Designing a minibinder against SpoVG

Our target is SpoVG, a putative septation protein from bacteria. The site we are looking at spreads across several strands, their neighbouring loops and a helix, and it mixes hydrophobic side chains with charges of both signs.

Here is the target sequence: MQITDVKIRKVATEGRMKALASITLDHEFVVHDLRIIEGSSGLFVAMPSKRTPEGIFRDIAHPINGEMRQKVEAAVLETYSNMDVEILDPQHVSYGTHE

And here is the starting design, a helical minibinder of 91 residues: SEEIEEAIFKRAGLSAEEKALVRALMKFFRSKGMSAKELAKKNGVEHSGRDLAGVILKEFAKKDPKEAKKVIEDEVVQEAFKWILEALMQQ

Predicted structure:
């Protein structure tokens, strides 16, 4: 099973949650609302979850083995890291607002 | 398994209080007297350490409501516990 797309939306918060992510699996299935959370030693990825009546975060979609979890986390965090480095400014492309 | 716990504590960047909460969860899990795989099978979640962690968290919340409030309020603690059980299920 391959992760064929990752989309990230940064959130403007001062808390531990830094972004929301969506992943596409095998070009056929999308999982929304993965969360990129800052721990003390770096970022990690939490799965989409609902709060139960007891207040526990219960995953609604998740990998069932460590290999797949690591693959998801790596793909999401790599995409997140590249967002801050590779910003193509349209100012050196001529399709701007020159009217 | 202590090695697994310490690696996860480092990866998640837990505070001292958060580490203590995860250790309380591990103590509760170990009190069941069964391996992670056996307990997962008993609970019908034999394919997922994350689902097993969810079962145990729910049981913990019922048995120790005061301590469970701290766990409920800390998603990083819950996630670290899920990671530990996921790792134990692969052994």

Every structure and every change in binding we discuss is computed by a model, and none is measured. Each variant is made from the best design so far, which we call the parent sequence, and the mutations are always in the binder.

1. We begin with tryptophan 83 to arginine, in the binder's helix 6, where the tryptophan rests against target Phe44. The predicted effect on binding is a large improvement, and the mutation joins the parent sequence. Arg83 forms a salt bridge with target Glu73, hydrogen-bonds to the backbone of Val45 and lies against Arg69. The new polar bonds seem to outweigh both the lost aromatic contact and the like charge of Arg69.

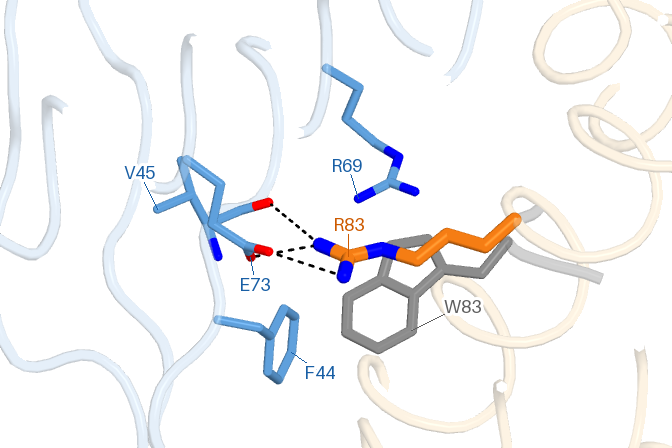
Tryptophan 83 to arginine, with the old side chain gray, the new one orange, and target Phe44, Val45, Arg69 and Glu73 blue. Each close-up shows one of several predicted models, with close polar atoms joined by dashes; the description keeps to bonds found in a majority of the models.

2. Next is isoleucine 72 to lysine, in helix 5, where the isoleucine touches target Gly55 and Ile56. Introduced into the binder, it leaves predicted affinity about the same, so the parent stands. Lysine keeps Gly55 but trades Ile56 for Glu54, hydrogen-bonding to its backbone. A polar gain may be cancelling a hydrophobic loss.

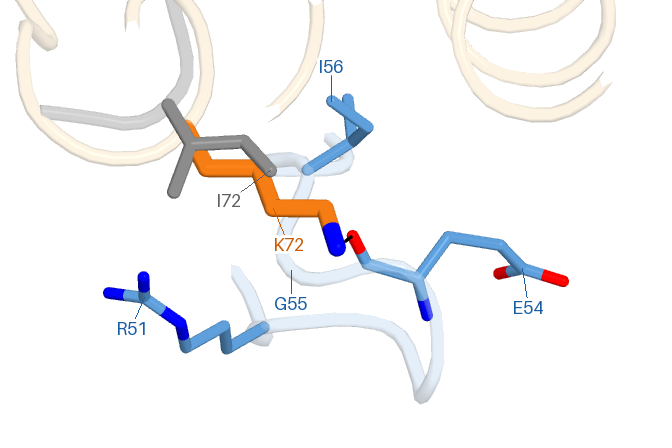
Isoleucine 72 to lysine, beside target Glu54, Gly55 and Ile56.

3. Now we combine arginine 11 to isoleucine, histidine 47 to leucine and glutamate 86 to tyrosine. Arg11, in helix 1, bonds to target Glu73 and the Leu43 backbone. His47, in a loop, grazes target Ile64. Glu86, in helix 6, pairs with target Arg69 and meets Asn65 and Gly66. Binding drops sharply, per the model, which cannot place the binder with confidence. Removing both salt-bridging charges is a plausible cause, but we cannot single out a mutation.

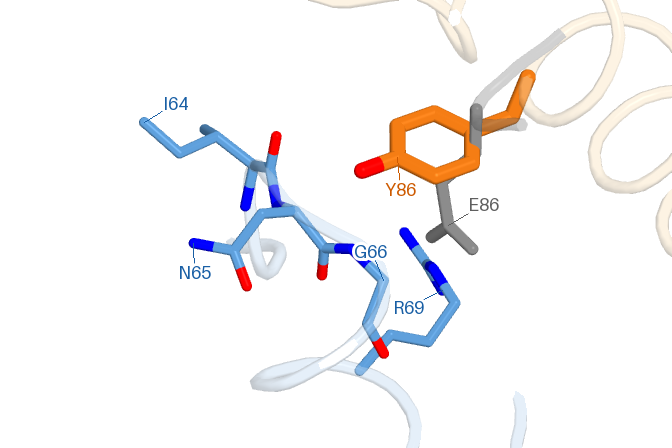
Glutamate 86 to tyrosine, beside target Asn65, Gly66 and Arg69.

4. This variant carries glutamate 18 to glutamine in helix 2, with glutamate 75 to glutamine and glutamine 90 to arginine in helix 6. The glutamates pair with target Arg16 and Arg35 respectively, while Gln90 contacts target Asn65 and the Gly66 backbone. The prediction is a large impairment. Gln75 still hydrogen-bonds to Arg35, but both salt bridges vanish, Arg90 finds no lasting partner, and binder Arg11 loses its bonds too. Together, this suggests that neutral amides are poor substitutes for acids opposite these arginines.

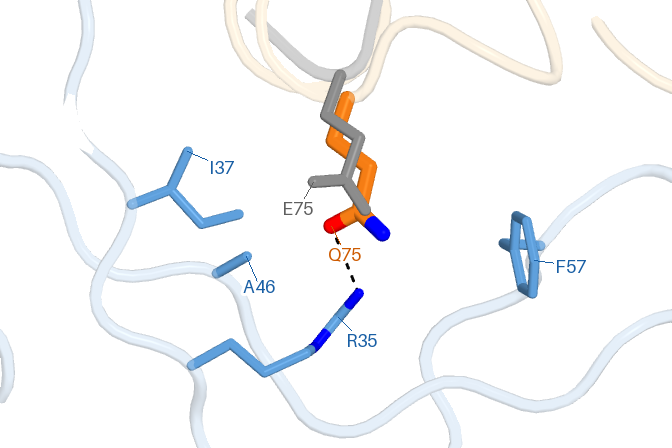
Glutamate 75 to glutamine, with target Arg35, Ile37 and Phe57.

5. Consider arginine 50 to tyrosine, in helix 4. The arginine forms a salt bridge with target Asp59, leans on His62 and sits near Arg69. With tyrosine in the binder, predicted affinity is severely compromised. No reliable arrangement of the complex emerges, so we can only infer that a neutral ring cannot replace the charge facing Asp59.

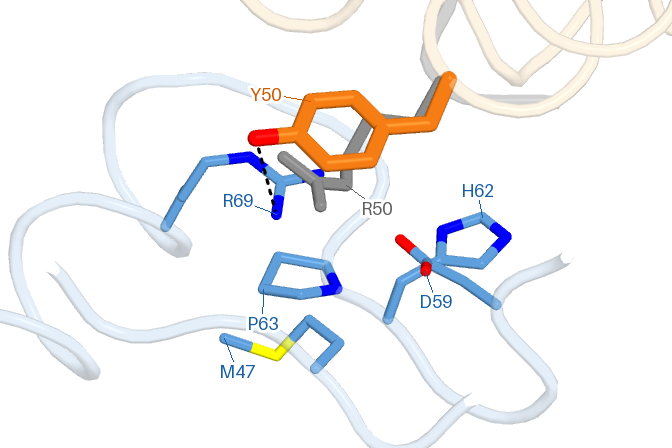
Arginine 50 to tyrosine, with target Asp59, His62 and Arg69.

6. Here we take glutamate 86 to aspartate, shortening the side chain that meets target Asn65, Gly66 and Arg69. Binding drops, according to the model. Asp86 only brushes Arg69, and binder Arg83 stops resting on that residue as well. Since the charge is unchanged, reach is probably what matters.

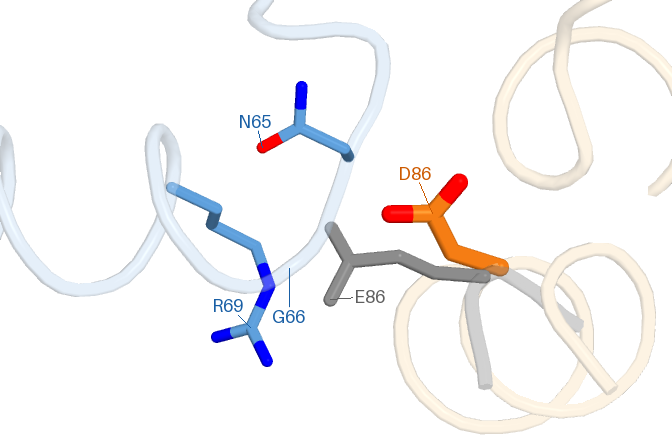
Glutamate 86 to aspartate, with target Asn65, Gly66 and Arg69.

7. Also in helix 6 is glutamate 79 to glycine, at a residue that lies against target Phe44. The forecast for binding is a large impairment, and the binder's placement becomes uncertain. Glycine removes the side chain and tends to destabilize helices, and either effect could be responsible.

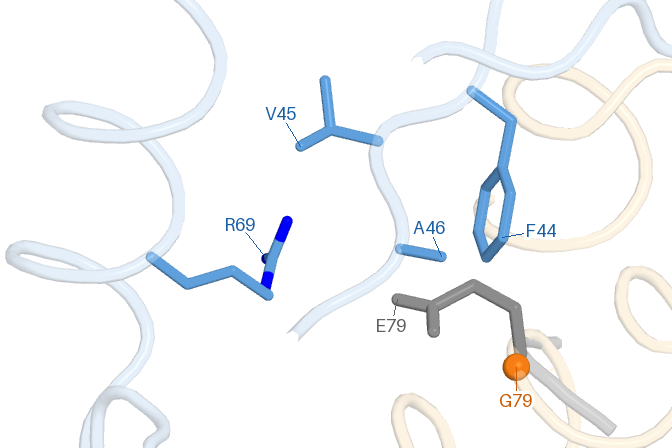
Glutamate 79 to glycine, near target Phe44, Val45 and Ala46.

8. At the same position facing target Phe44, we try glutamate 79 to tyrosine. It gives a computed affinity that is badly compromised, again without a trustworthy structure. Since a large ring fares poorly as well, the position may need something close to glutamate's size or charge, although its contact with Phe44 does not tell us which.

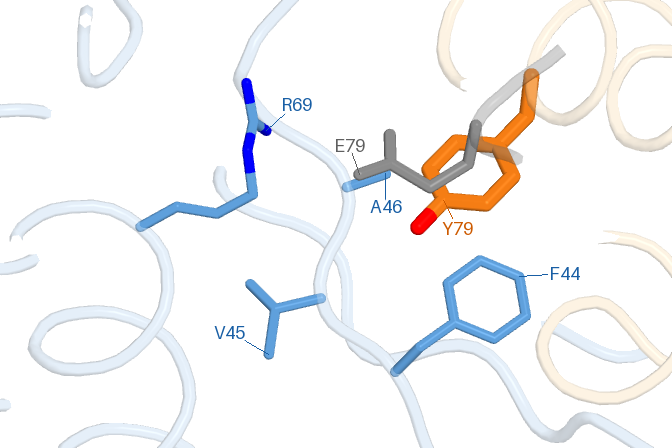
Glutamate 79 to tyrosine, near target Phe44, Val45 and Ala46.

9. Along helix 4, we change arginine 50 to glutamine, lysine 58 to valine and alanine 61 to glycine. Their target partners include Asp59, Glu54 and Ile56, respectively. Modelled binding falls. Gln50 hydrogen-bonds to target His62 and the Asp59 backbone but cannot make the salt bridge, while Val58 and Gly61 make little or no contact. New bonds elsewhere, including one between binder Asp51 and target Arg58, apparently do not cover the losses.

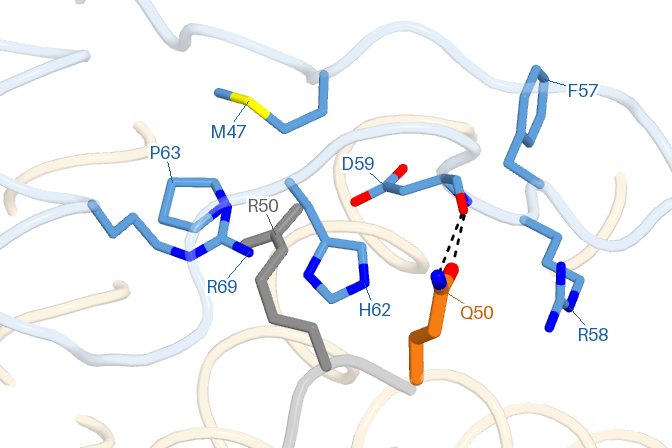
Arginine 50 to glutamine, with target Arg58, Asp59 and His62.

10. Now take lysine 58 to tyrosine, alanine 61 to lysine and glutamate 86 to aspartate, at residues touching target Glu54, Ile56 and the Arg69 region. The expected result is a large impairment. Tyr58 and Lys61 both settle on target Glu54. Asp86 keeps the Arg69 salt bridge this time but again misses Asn65 and Gly66, and binder Asp74 and Val76 lose target Arg16 and Phe44, respectively. The cost is probably spread over several contacts.

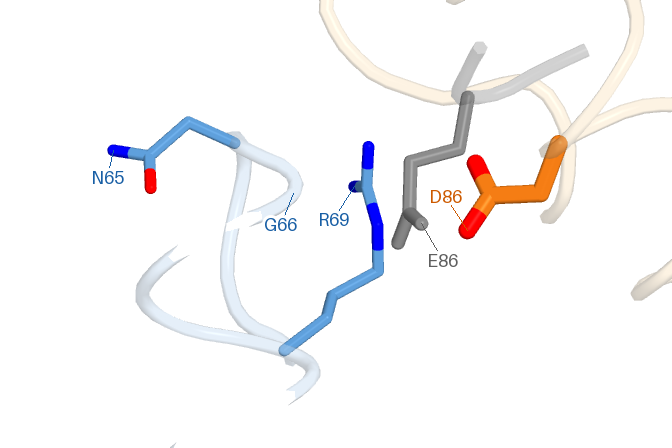
Glutamate 86 to aspartate, beside target Asn65, Gly66 and Arg69.

11. This variant has alanine 12 to histidine, glutamine 78 to isoleucine and lysine 82 to leucine. Ala12, in helix 1, skims target Ser40 and Ser41. The other two, in helix 6, hydrogen-bond to the backbone of target Phe57, and Lys82 also pairs with Asp59. Together, the mutations greatly compromise predicted affinity, and the model settles on no clear binding mode. Hydrocarbon side chains cannot supply those polar bonds, which may explain it, though the histidine could contribute.

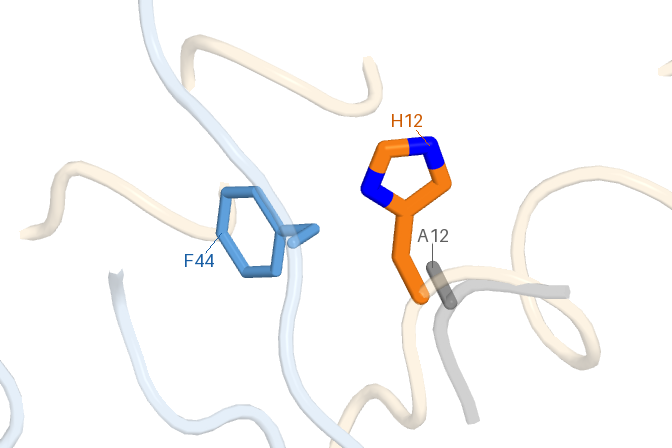
Alanine 12 to histidine, near target Phe44.

12. We turn to serine 15 to threonine, in a binder loop that lightly touches target Ser40. Binding rises, per the model, and Thr15 enters the parent sequence alongside Arg83. Threonine touches Ser40 just as lightly, but binder Gly13 gains a backbone-to-backbone hydrogen bond with it. Perhaps the branched side chain steadies the loop in a suitable shape.

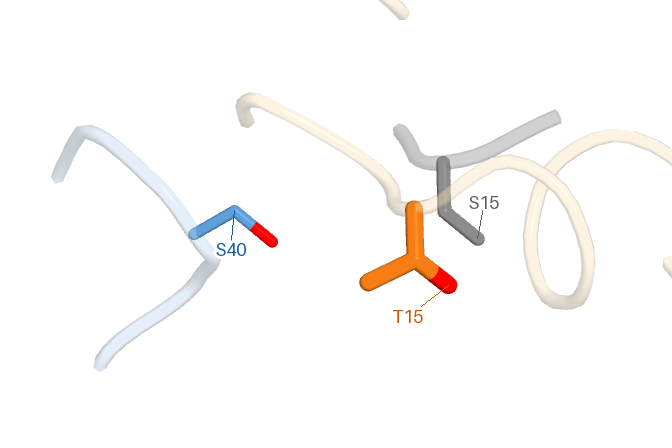
Serine 15 to threonine, near target Ser40.

13. Next comes valine 55 to tyrosine, at a helix 4 position with no consistent target contact. The prediction is a wash, and we keep valine. Tyrosine does not engage the target either, which probably explains the indifference, although binder Ile72 slips off target Ile56.

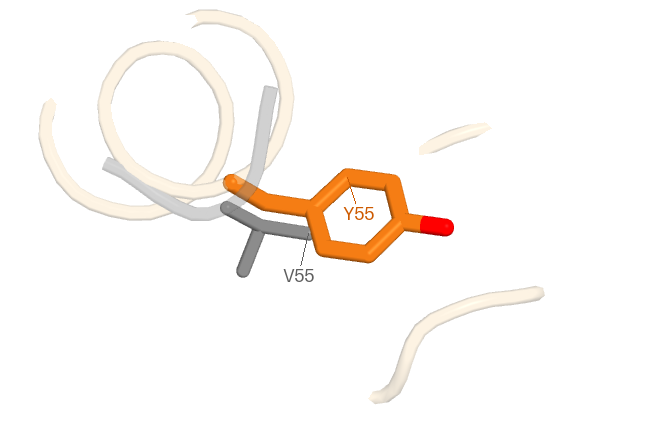
Valine 55 to tyrosine, with no target residue close enough to draw.

14. We return to helix 1 for alanine 12 to leucine. In the current parent, the alanine's backbone hydrogen-bonds to that of target Ser40. With leucine introduced, computed affinity is essentially conserved, and the parent is unchanged. Leucine reaches target Phe44 but gives up the backbone bond, which looks like an even exchange.

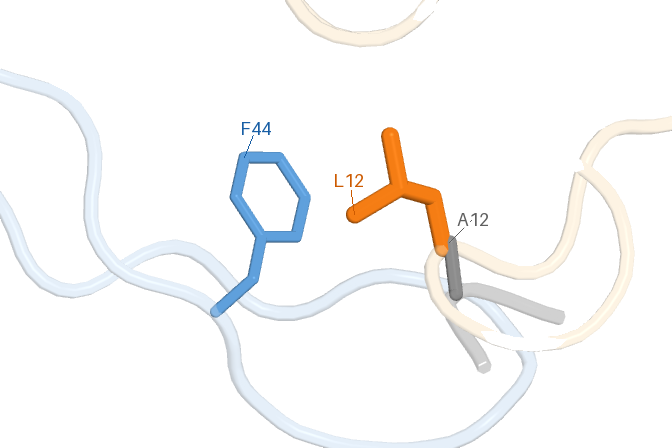
Alanine 12 to leucine, near target Phe44.

15. Here we combine alanine 12 to phenylalanine, isoleucine 72 to methionine and valine 76 to isoleucine. Ala12 bonds to target Ser40, Ile72 touches target Gly55 and Ile56, and Val76, in helix 6, meets target Arg16 and Phe44. Binding rises in the model, and all three are carried forward. Phe12 reaches Phe44 while keeping the Ser40 bond. Met72 adds contact with target Glu54 and, through its own backbone, a hydrogen bond to Arg51, while Ile76 keeps valine's partners. Fuller packing is the likely benefit, but we cannot assign it to one mutation.

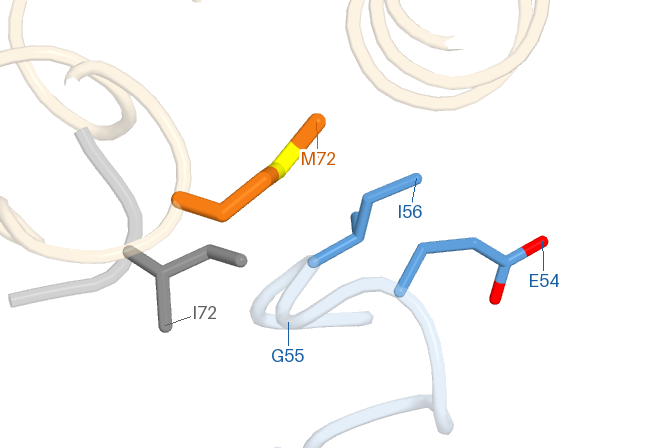
Isoleucine 72 to methionine, beside target Glu54, Gly55 and Ile56.

16. Now comes serine 48 to histidine, in a binder loop that grazes target His62 and Ile64. The computed effect is a large impairment. His48 presses against both residues, but binder Glu86 loses its contacts with target Asn65 and Gly66. The added bulk may shift the binder, gaining contact locally at the expense of helix 6.

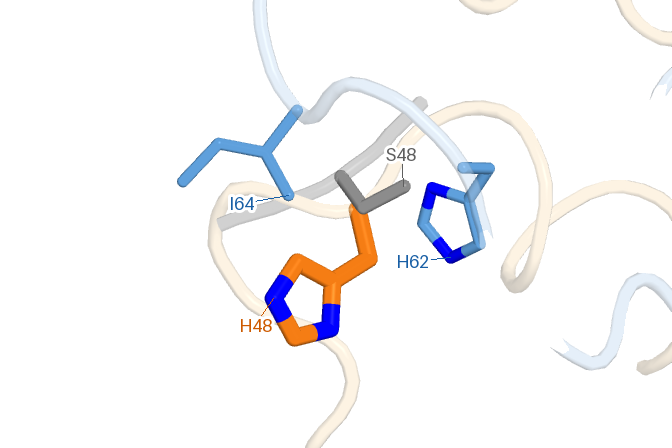
Serine 48 to histidine, with target His62 and Ile64.

17. We then change valine 55 to tyrosine, methionine 72 back to isoleucine and glutamate 75 to arginine. Val55 has no regular partner, Met72 covers target Glu54 through Ile56, and Glu75 pairs with target Arg35 while touching Phe57. The resulting predicted affinity is heavily compromised. Arg75 hydrogen-bonds to target Ser49 but puts a positive charge beside Arg35. Ile72 makes only faint contact, Tyr55 remains unengaged, and binder Phe12 and Gly13 lose their bonds to target Ser40. Charge repulsion is a likely contributor.

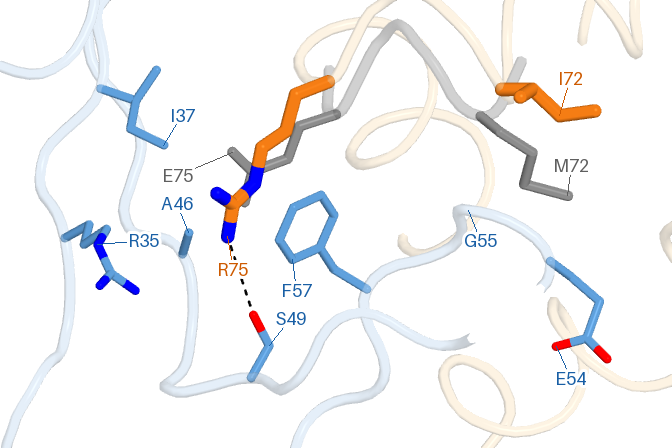
Glutamate 75 to arginine and methionine 72 to isoleucine, with target Arg35, Ser49, Glu54, Gly55 and Phe57.

18. This variant joins aspartate 51 to glutamate with methionine 72 to isoleucine and glutamate 75 to arginine. Asp51, in helix 4, hydrogen-bonds to target His62, and the other two start as just described. Binding drops steeply, per the model. Glu51 keeps the His62 bond and Ile72 rests on target Gly55 and Ile56, but Arg75 again faces Arg35, and binder Asp74 loses target Arg16. The charge reversal is again the natural suspect, though we never see it without the loss of methionine.

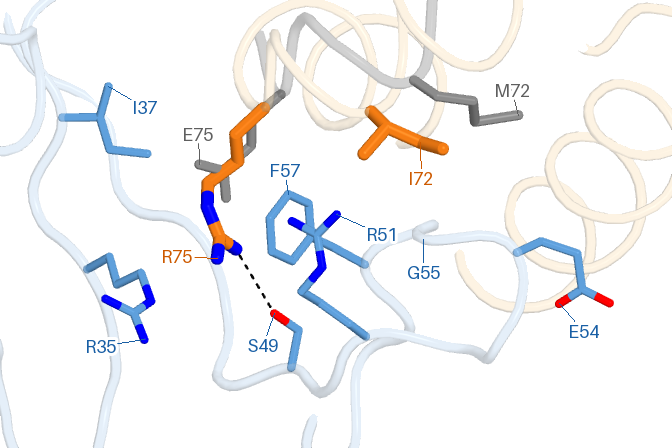
Glutamate 75 to arginine and methionine 72 to isoleucine, with target Arg35, Ile37, Ser49, Gly55 and Phe57.

The best design overall is variant 15, which differs from the start by Phe12, Thr15, Met72, Ile76 and Arg83. It is predicted to bind far better than the starting design, and its interface is modelled with confidence.

Its sequence is: SEEIEEAIFKRFGLTAEEKALVRALMKFFRSKGMSAKELAKKNGVEHSGRDLAGVILKEFAKKDPKEAKKVMEDEIVQEAFKRILEALMQQ

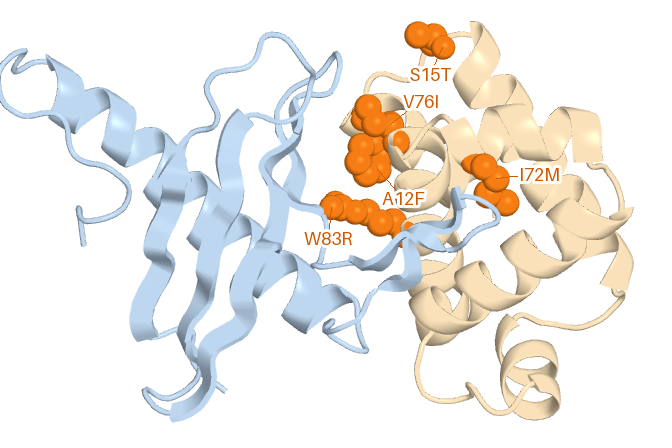
The final complex, with the target pale blue, the binder pale orange and the side chains that differ from the start as orange spheres.

So what does SpoVG want from a binder? The predictions favor matched charges along helix 6: Glu75 for target Arg35, Lys82 for target Asp59, Arg83 for target Glu73, and Glu86, with its full reach, for target Arg69. Around that helix, they favor keeping binder Arg11 and Arg50 opposite target Glu73 and Asp59, and acids at binder positions 18 and 74 opposite target Arg16.

They also favor hydrophobic packing that preserves backbone hydrogen bonds, as in the combination of Phe12 and Ile76 on target Phe44 with Met72 along target Glu54 to Ile56. Threonine is preferred to serine at binder position 15, and glutamate to glycine or tyrosine at 79. What they advise against is neutralizing or reversing the paired charges, shortening binder Glu86, putting histidine's bulk at binder position 48, and swapping the side chains that bond to the target's backbone for hydrophobic ones.